A tryptophan near the N terminus of the flagellar protein FlgN, from Planctomycetota, marks one end of a largely helical site where acidic and basic side chains are interspersed with leucines and isoleucines. The binder is a nanobody, numbered sequentially along its chain. Nothing here has been measured: every structure and outcome is a computational prediction.

The target, which may be a single domain of FlgN: MNIWFDELIETFDRLLATYRELLETAKIKYHCLVSGHIAELEMLIYREKNQVEIAQLLEEKRQNIVNHYCQFYDIQEKNITVTSLISKIDNICREKICSCLDNLKHVIKELQEINQTNMTLIHYSLEITEDVMKIFCPSAYQYPVYQHTGKKQDNKFPKIFIDTEM

The starting nanobody: QVQLVESGGGLVQPGRSLRLSCAASGYSLSVLSMAWYRQAPGKQRELVASISYRGKTNYADSVKGRFTISRDNGKNTVYLQMNSLKPEDTAVYYCNVFFIDYWGQGTQVTVSS

This is the structural model for those sequences.
């Protein structure tokens, strides 16, 4: 039985839901910043930090599922992509994962855009410098594609290995 | 990393029950698939029970019908109800996110006849 693939599908479904929650939190932050309702900002930052921790844990789970599968079947390939692995499952499961990946890509892009706006507002409206900006906008520092290198953060956003992406 | 605290272990007589608890401080466990593992002296760690974030449960054959995994989202806690305990259930019990390789200290369960 493919316990690895069942858990992989659940993990991607949960990742997508978590990024949608991060996006919603970022949208609420935007409204608080532009309306001057700063009192709610602390609760939103706390909520965002929790959501980031869950996303990081789900990415670790995703990586471990793939690693355990490769160890069990003695596969020696480095950096096996999710796309290459799902090519070995049935079409329905493959379509579910590919749909989640597409939706995840779009949600992350939208999150990046609103986080950029929120950081600008926090910097200029609250006079917060970059050295403490991680405290105010933690999800902005957690993308795998931040500065396209991912070198800026110790706790990287989940990296989605797709054959055609960097 | 999510920090998880196991509790509820102890010394019990065969045939008695214990309820183990697993709570995270400041984190929501309701969106995660959770599992209980155990490791007896001189043996490898084994999966005892799991509960998916959608509520599907699975059990090791050795505990089926005696153990029940459950979740209380209001208390951010996952439970393992252990009934009809046997000396073979003696182990350190660990709670973890399913497929995560980080391990805490666990909680000791000792069933002594």
């Amino acid at each position: 039985m493919n316990i690895w693939f069942d858990e992989l599908i659940e993990t991607f479904d949960r990742l997508l839901a978590t990024y949608r929650e991060l996006l919603e939190t970022a949208k609420i932050k935007y409204h608080c910043l532009v309306s001057g309702h700063i009192a709610e900002l602390e609760m939103l930052i706390y909520r965002e930090k929790n959501q980031v921790e869950i996303a990081q844990l789900l990415e670790e789970k995703r990586q471990n599922i793939v690693n355990h599968y490769c160890q069990f079947y003695d596969i020696q390939e480095k950096n096996i992509t999710v796309t290459s692995l799902i090519s070995k499952i049935d079409n329905i499961c493959r379509e579910k994962i590919c749909s989640c990946l597409d939706n995840l890509k779009h949600v992350i892009k939208e999150l990046q855009e609103i986080n950029q706006t929120n950081m600008t507002l926090i910097h200029y409206s609250l006079e917060i410098t970059e050295d403490v900006m991680k405290i105010f906008c933690p999800s902005a520092y957690q993308y795998p594609v931040y500065q396209h290198t991912g070198k800026k953060q110790d706790n990287k956003f989940p990296k989605i290995f797709i054959d055609t992406e960097m | 990393q999510v920090q998880l605290v196991e509790s509820g272990g102890g010394l019990v007589q065969p045939g008695r029950s214990l309820r183990l608890s697993c709570a995270a401080s400041g984190y929501s466990l309701s969106v995660l698939s959770m599992a209980w593992y155990r490791q007896a002296p001189g043996k490898q760690r084994e999966l005892v029970a799991s509960i998916s974030y959608r509520g599907k449960t699975n059990y090791a054959d050795s505990v089926k019908g005696r153990f029940t995994i459950s979740r209380d989202n209001g208390k951010n806690t996952v439970y393992l109800q252990m009934n009809s305990l046997k000396p073979e259930d003696t182990a350190v019990y660990y709670c973890n996110v399913f497929f995560i390789d980080y391990w805490g200290q666990g909680t000791q369960v000792t069933v002594s006849s």

At the outset, the binder's CDR3 places Phe99 against that tryptophan, Trp4, while CDR1 lies along the target's Glu53, Ile54 and Leu57. CDR2 faces Glu10, Asp13 and Arg14. Each design is compared with the parent, the best sequence up to that point.

D101N, in CDR3, ranks level with the parent and is not kept. The aspartate only grazes the target's Asn64 and His68, and the asparagine only grazes Glu60. Contacts elsewhere come and go with no net benefit, so this peripheral charge seems to matter little.

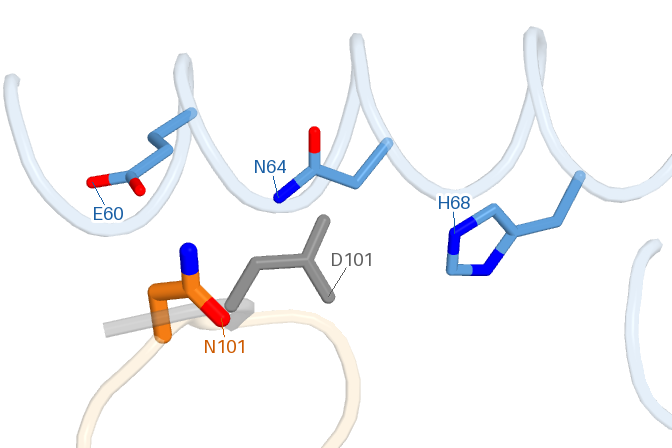
D101N near the target's Glu60, Asn64 and His68, with the old side chain gray, the new one orange and target residues blue. Here and below, any dashes link polar atoms that lie close in one sampled model; the text counts only contacts that most of the models share.

With F99W, predicted affinity falls. Phe99 nestles among the target's Trp4, Glu7, Lys61, Ile65 and His68, and its backbone hydrogen-bonds to Asn64. The tryptophan design cannot be placed reliably, perhaps because an indole is too large for that space. The phenylalanine stays.

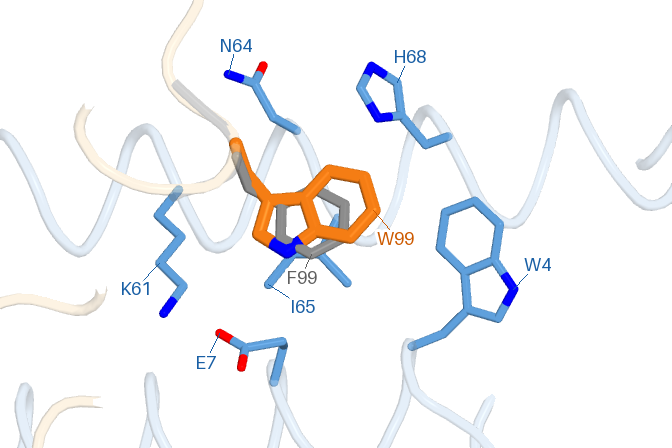
F99W with the target's Trp4, Glu7, Lys61, Asn64, Ile65 and His68.

Y53S in CDR2 and F98L in CDR3 together rank higher, giving a new parent. Tyr53 lay against the target's Glu10 and Arg14 and hydrogen-bonded to Asp13. The serine instead hydrogen-bonds to Glu10 and Arg14, and the backbone of the binder's Arg54 now bonds to Glu10 too. Leu98 keeps the contact with the target's Glu7 but gives up Ile3. The smaller side chains may let the loops sit closer, though neither substitution can be credited separately.

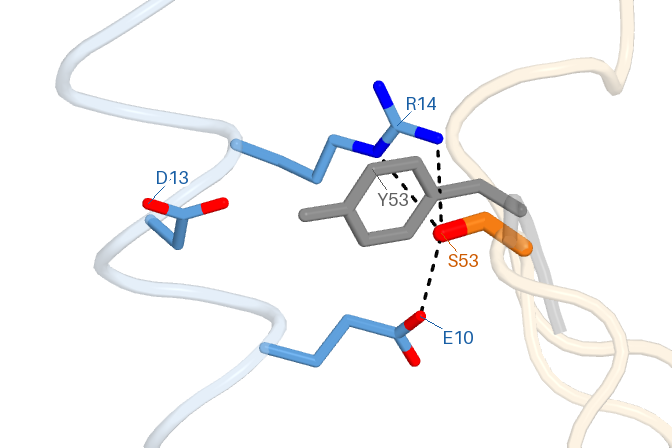
Y53S with the target's Glu10, Asp13 and Arg14.

Combining S52K with L98K makes predicted affinity fall sharply, and both are discarded. In the parent, Ser52 of CDR2 sits just within reach of the target's Glu7 and Glu10, and Leu98 rests on Glu7. Lysines might seem natural partners for these acids, but no dependable pose emerges, and either could be responsible.

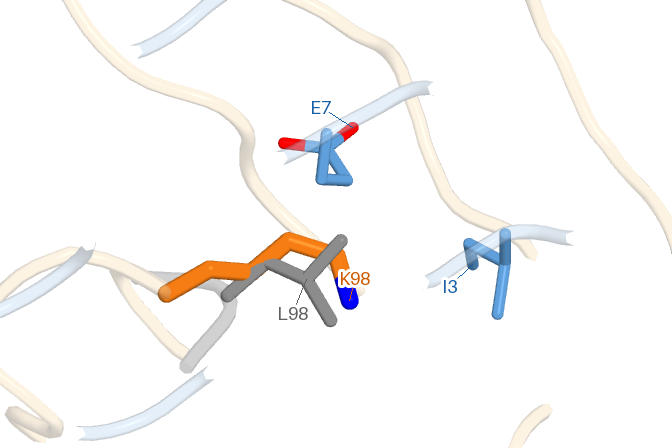
L98K, overlaid on the earlier design's pose, near the target's Ile3 and Glu7.

Y27N in CDR1 with I100E in CDR3 leaves the ranking essentially unchanged, so the parent stands. Asn27 loses the tyrosine's contact with the target's Leu57. Glu100 trades the isoleucine's contacts with Leu57 and Lys61 for a hydrogen bond to Asn64, while the backbone of the binder's Phe99 loses its own bond to that residue. New contacts from the binder's Val31, Arg54 and Leu98 may make up the difference.

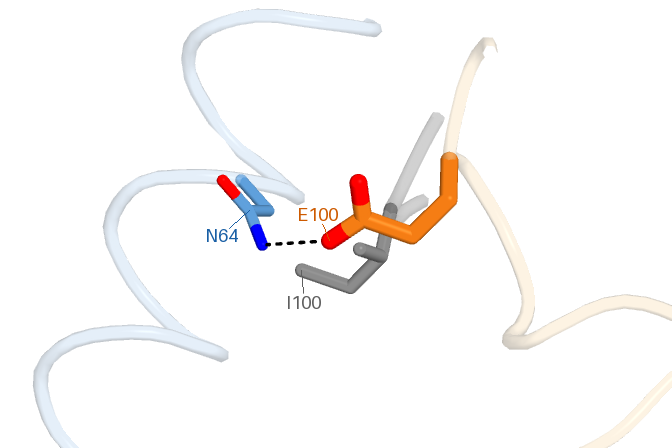
I100E beside the target's Asn64, with the old binder overlaid on the new pose.

Predicted affinity holds steady with L32F, which is not carried forward. Leu32, in CDR1, already covers the target's Leu57, and the phenylalanine extends that contact to Lys61. There appears to be room for a ring here, but no reward for it.

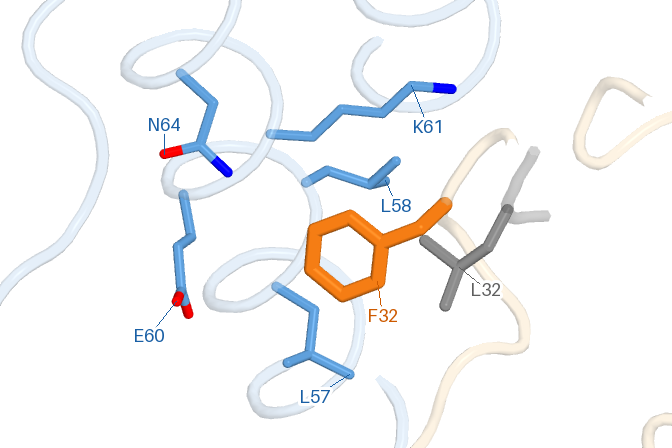
L32F with the target's Leu57, Leu58, Glu60, Lys61 and Asn64.

The design carrying Y27S and S52D ranks lower and is dropped. Its pose is too uncertain to interpret. In the parent's geometry, it would remove a ring from the target's Leu57 and put a carboxylate beside Glu7 and Glu10. Charge repulsion is plausible, but the two effects cannot be separated.

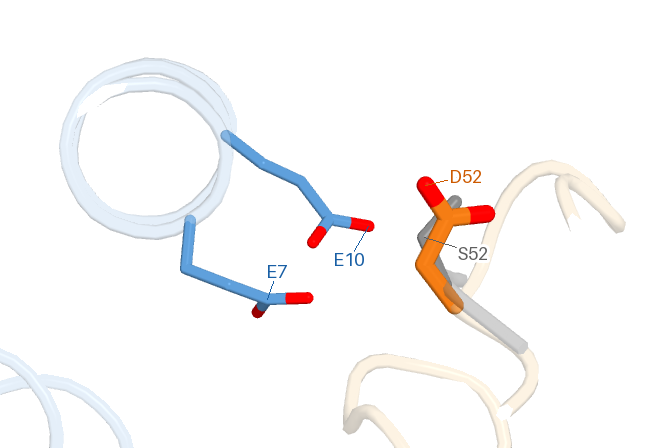
S52D near the target's Glu7 and Glu10.

S53D makes no real difference to the ranking, and Ser53 remains. The aspartate replaces the serine's hydrogen bonds with a salt bridge to the target's Arg14, but also brings a negative charge close to Glu10. The binder's Arg54 loses its backbone bond to Glu10, and Asp101 gains a hydrogen bond to the target's His68. Attraction and repulsion probably cancel.

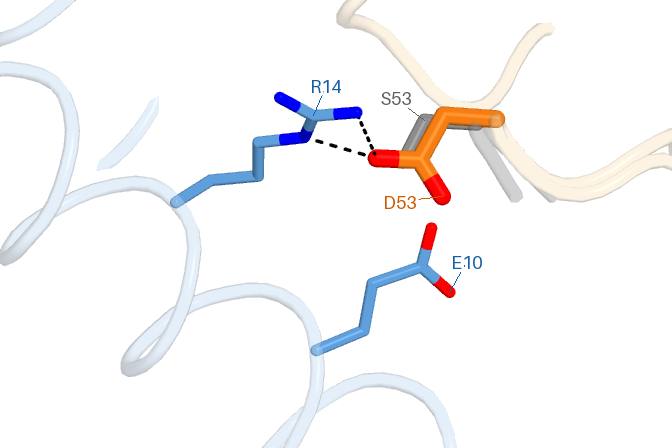
S53D with the target's Glu10 and Arg14.

Predicted affinity rises with R54Y, and this design becomes the parent. Arg54, in CDR2, made a salt bridge to the target's Asp13 and a backbone hydrogen bond to Glu10. The tyrosine lies across Glu10, Asp13 and Arg14 and hydrogen-bonds to Asp13. Charged side chains have nonpolar stems, and covering them with a ring seems to be worth more than the exposed ion pair.

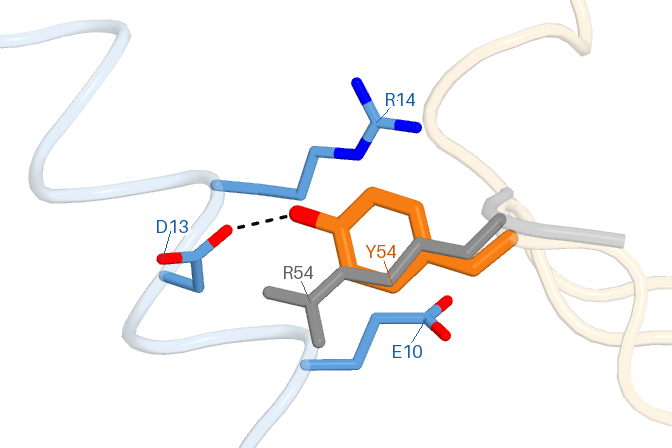
R54Y with the target's Glu10, Asp13 and Arg14.

S52M ranks far lower and is rejected. Ser52 hydrogen-bonds to the target's Glu10 in this parent, and with methionine there is no trustworthy model of the complex. Losing the hydroxyl and adding bulk could both unsettle CDR2.

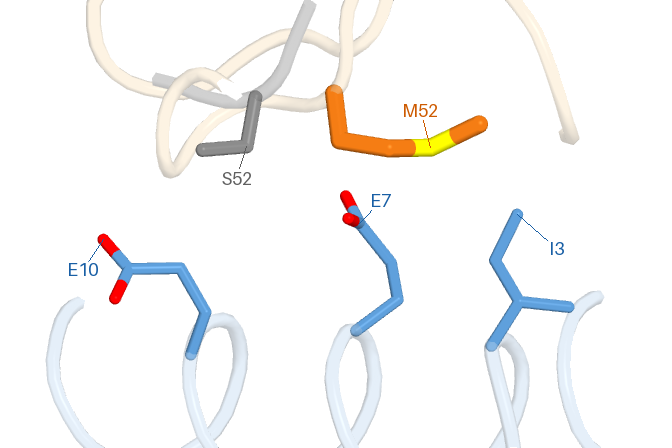
S52M near the target's Ile3, Glu7 and Glu10.

The I100F design ranks higher and takes over as parent. Ile100 here contacts only the target's Lys61, whereas the phenylalanine spans Leu57, Glu60 and Lys61. The binder's Val31 also reaches the target's Leu58. A broad, flat side chain probably covers this face of the helix more completely.

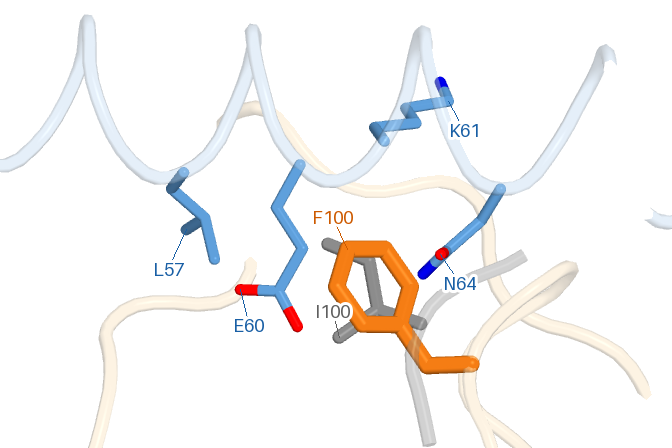
I100F with the target's Leu57, Glu60, Lys61 and Asn64.

When S33E in CDR1 is paired with F99L, predicted affinity falls steeply, and neither is retained. Ser33 hydrogen-bonds to the target's Glu7 and Lys61, while Phe99 fills the space beside Trp4, Ile65 and His68. The design has no reliable pose. Glutamate could repel Glu7 and leucine could underfill that space, but their shares of the loss are unknown.

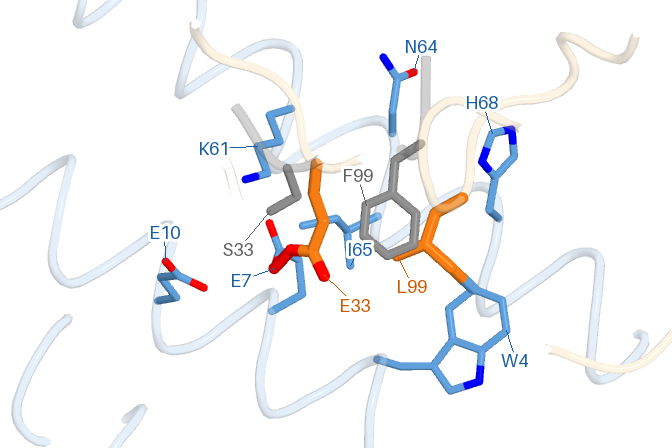
F99L and S33E with the target's Trp4, Glu7, Glu10, Lys61, Asn64, Ile65 and His68.

N58Y, in CDR2, ranks alongside the parent and is not adopted. The asparagine just brushes the target's Ile3, and the tyrosine makes no consistent contact, so there is little interaction to lose and none gained.

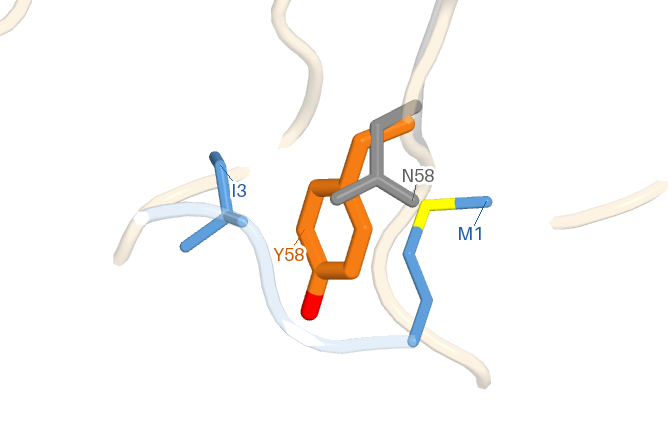
N58Y near the target's Met1 and Ile3.

Y54Q lowers predicted affinity, so Tyr54 stays. Glutamine still touches the target's Glu10, but gives up the tyrosine's hydrogen bonds and its coverage of Asp13 and Arg14. The binder also loses Ser53's backbone bond to Arg14 and Phe99's contact with Trp4. As with arginine, a flexible polar chain seems a poorer fit than the ring.

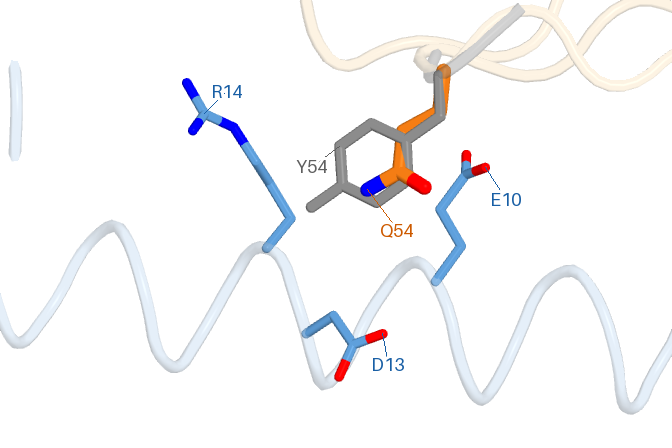
Y54Q with the target's Glu10, Asp13 and Arg14.

On its own, S52K ranks lower and is set aside. The lysine forms a salt bridge with the target's Glu7 and leans on Glu10, and the binder's Tyr27 picks up Leu57. The serine's hydrogen bond to Glu10 is gone, however, and complementary charge apparently does not compensate.

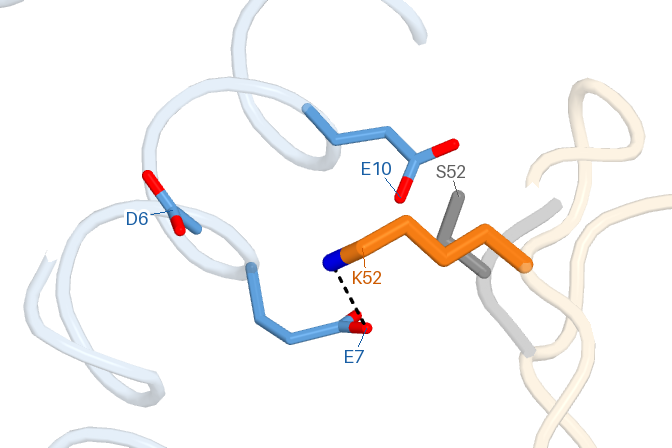
S52K with the target's Asp6, Glu7 and Glu10.

With S28G in CDR1 and N58Y together, predicted affinity rises, and the pair enters the parent. Ser28 had no stable contact, while Gly28 lightly touches the target's Ile54 and Leu57. Tyr58 now rests against Ile3 and Asp6 and hydrogen-bonds to Asp6, where the asparagine only brushed Ile3. Since N58Y alone was neutral on the same parent, the gain appears to need the glycine, either by itself or with the tyrosine. Its backbone freedom may let the nanobody settle slightly differently.

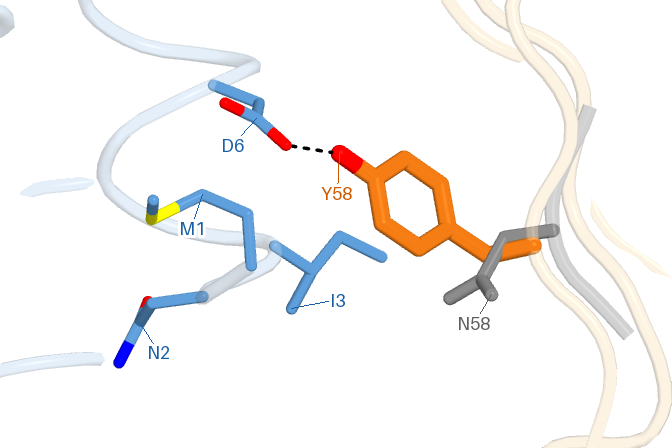
N58Y with the target's Met1, Asn2, Ile3 and Asp6.

S52L ranks much lower and is not kept. Leucine contacts the target's Glu7 but cannot replace the serine's hydrogen bond to Glu10, and a new backbone bond from the binder's Val31 to the target's Lys61 does not rescue it. Every design that replaces Ser52 ranks lower, suggesting a need for a small hydrogen-bond donor.

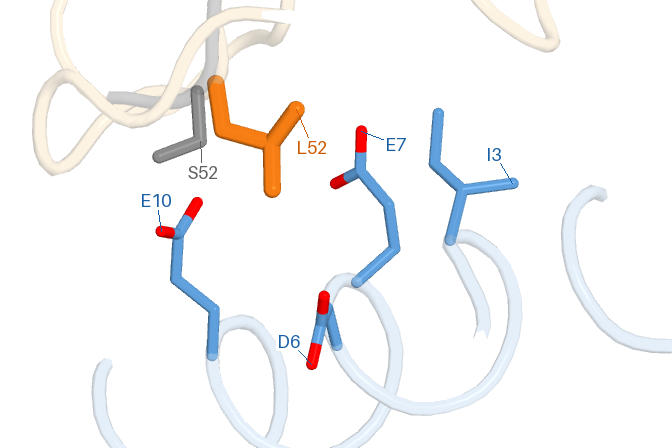
S52L with the target's Ile3, Asp6, Glu7 and Glu10.

The best design overall carries S28G, Y53S, R54Y, N58Y, F98L and I100F. It ranks far higher than the starting nanobody, and its interface is predicted with confidence.

Its sequence is: QVQLVESGGGLVQPGRSLRLSCAASGYGLSVLSMAWYRQAPGKQRELVASISSYGKTYYADSVKGRFTISRDNGKNTVYLQMNSLKPEDTAVYYCNVLFFDYWGQGTQVTVSS

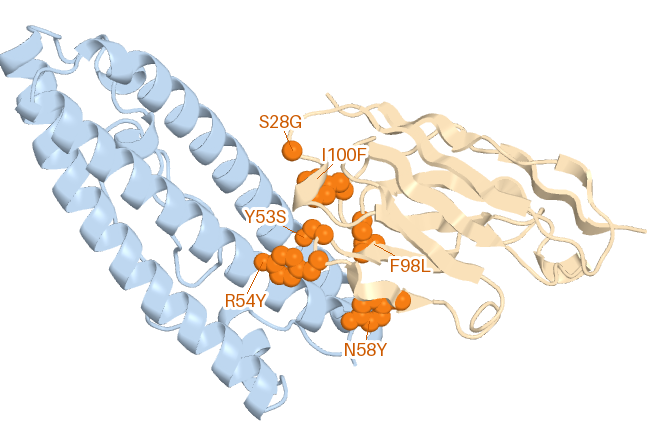
The final complex, with the target pale blue, the binder pale orange and side chains that differ from the start as orange spheres.

On this target, the predictions favor aromatic rings laid over the helices, with small polar residues between them. In CDR3, that means phenylalanine at binder position 99 against the target's Trp4, Ile65 and His68, and another at 100 across Leu57, Glu60 and Lys61. In CDR2, tyrosine at 54 covers Glu10, Asp13 and Arg14, and tyrosine at 58 reaches Ile3 and Asp6 when accompanied by Gly28. The binder's Tyr27, Val31 and Leu32 cover the patch around the target's Ile54, Leu57 and Leu58, while Leu98 rests on Glu7. Serines at 33, 52 and 53 supply hydrogen bonds to the target's Glu7, Lys61, Glu10 and Arg14, although 53 also accepts aspartate.

The predictions argue against a larger or charged side chain at 52, tryptophan at 99 and a flexible polar chain at 54. They also discourage adding charges simply to match the target's: the salt bridges introduced at 52 and 53 bring no gain, and predicted affinity rises when the one at 54 gives way to a ring.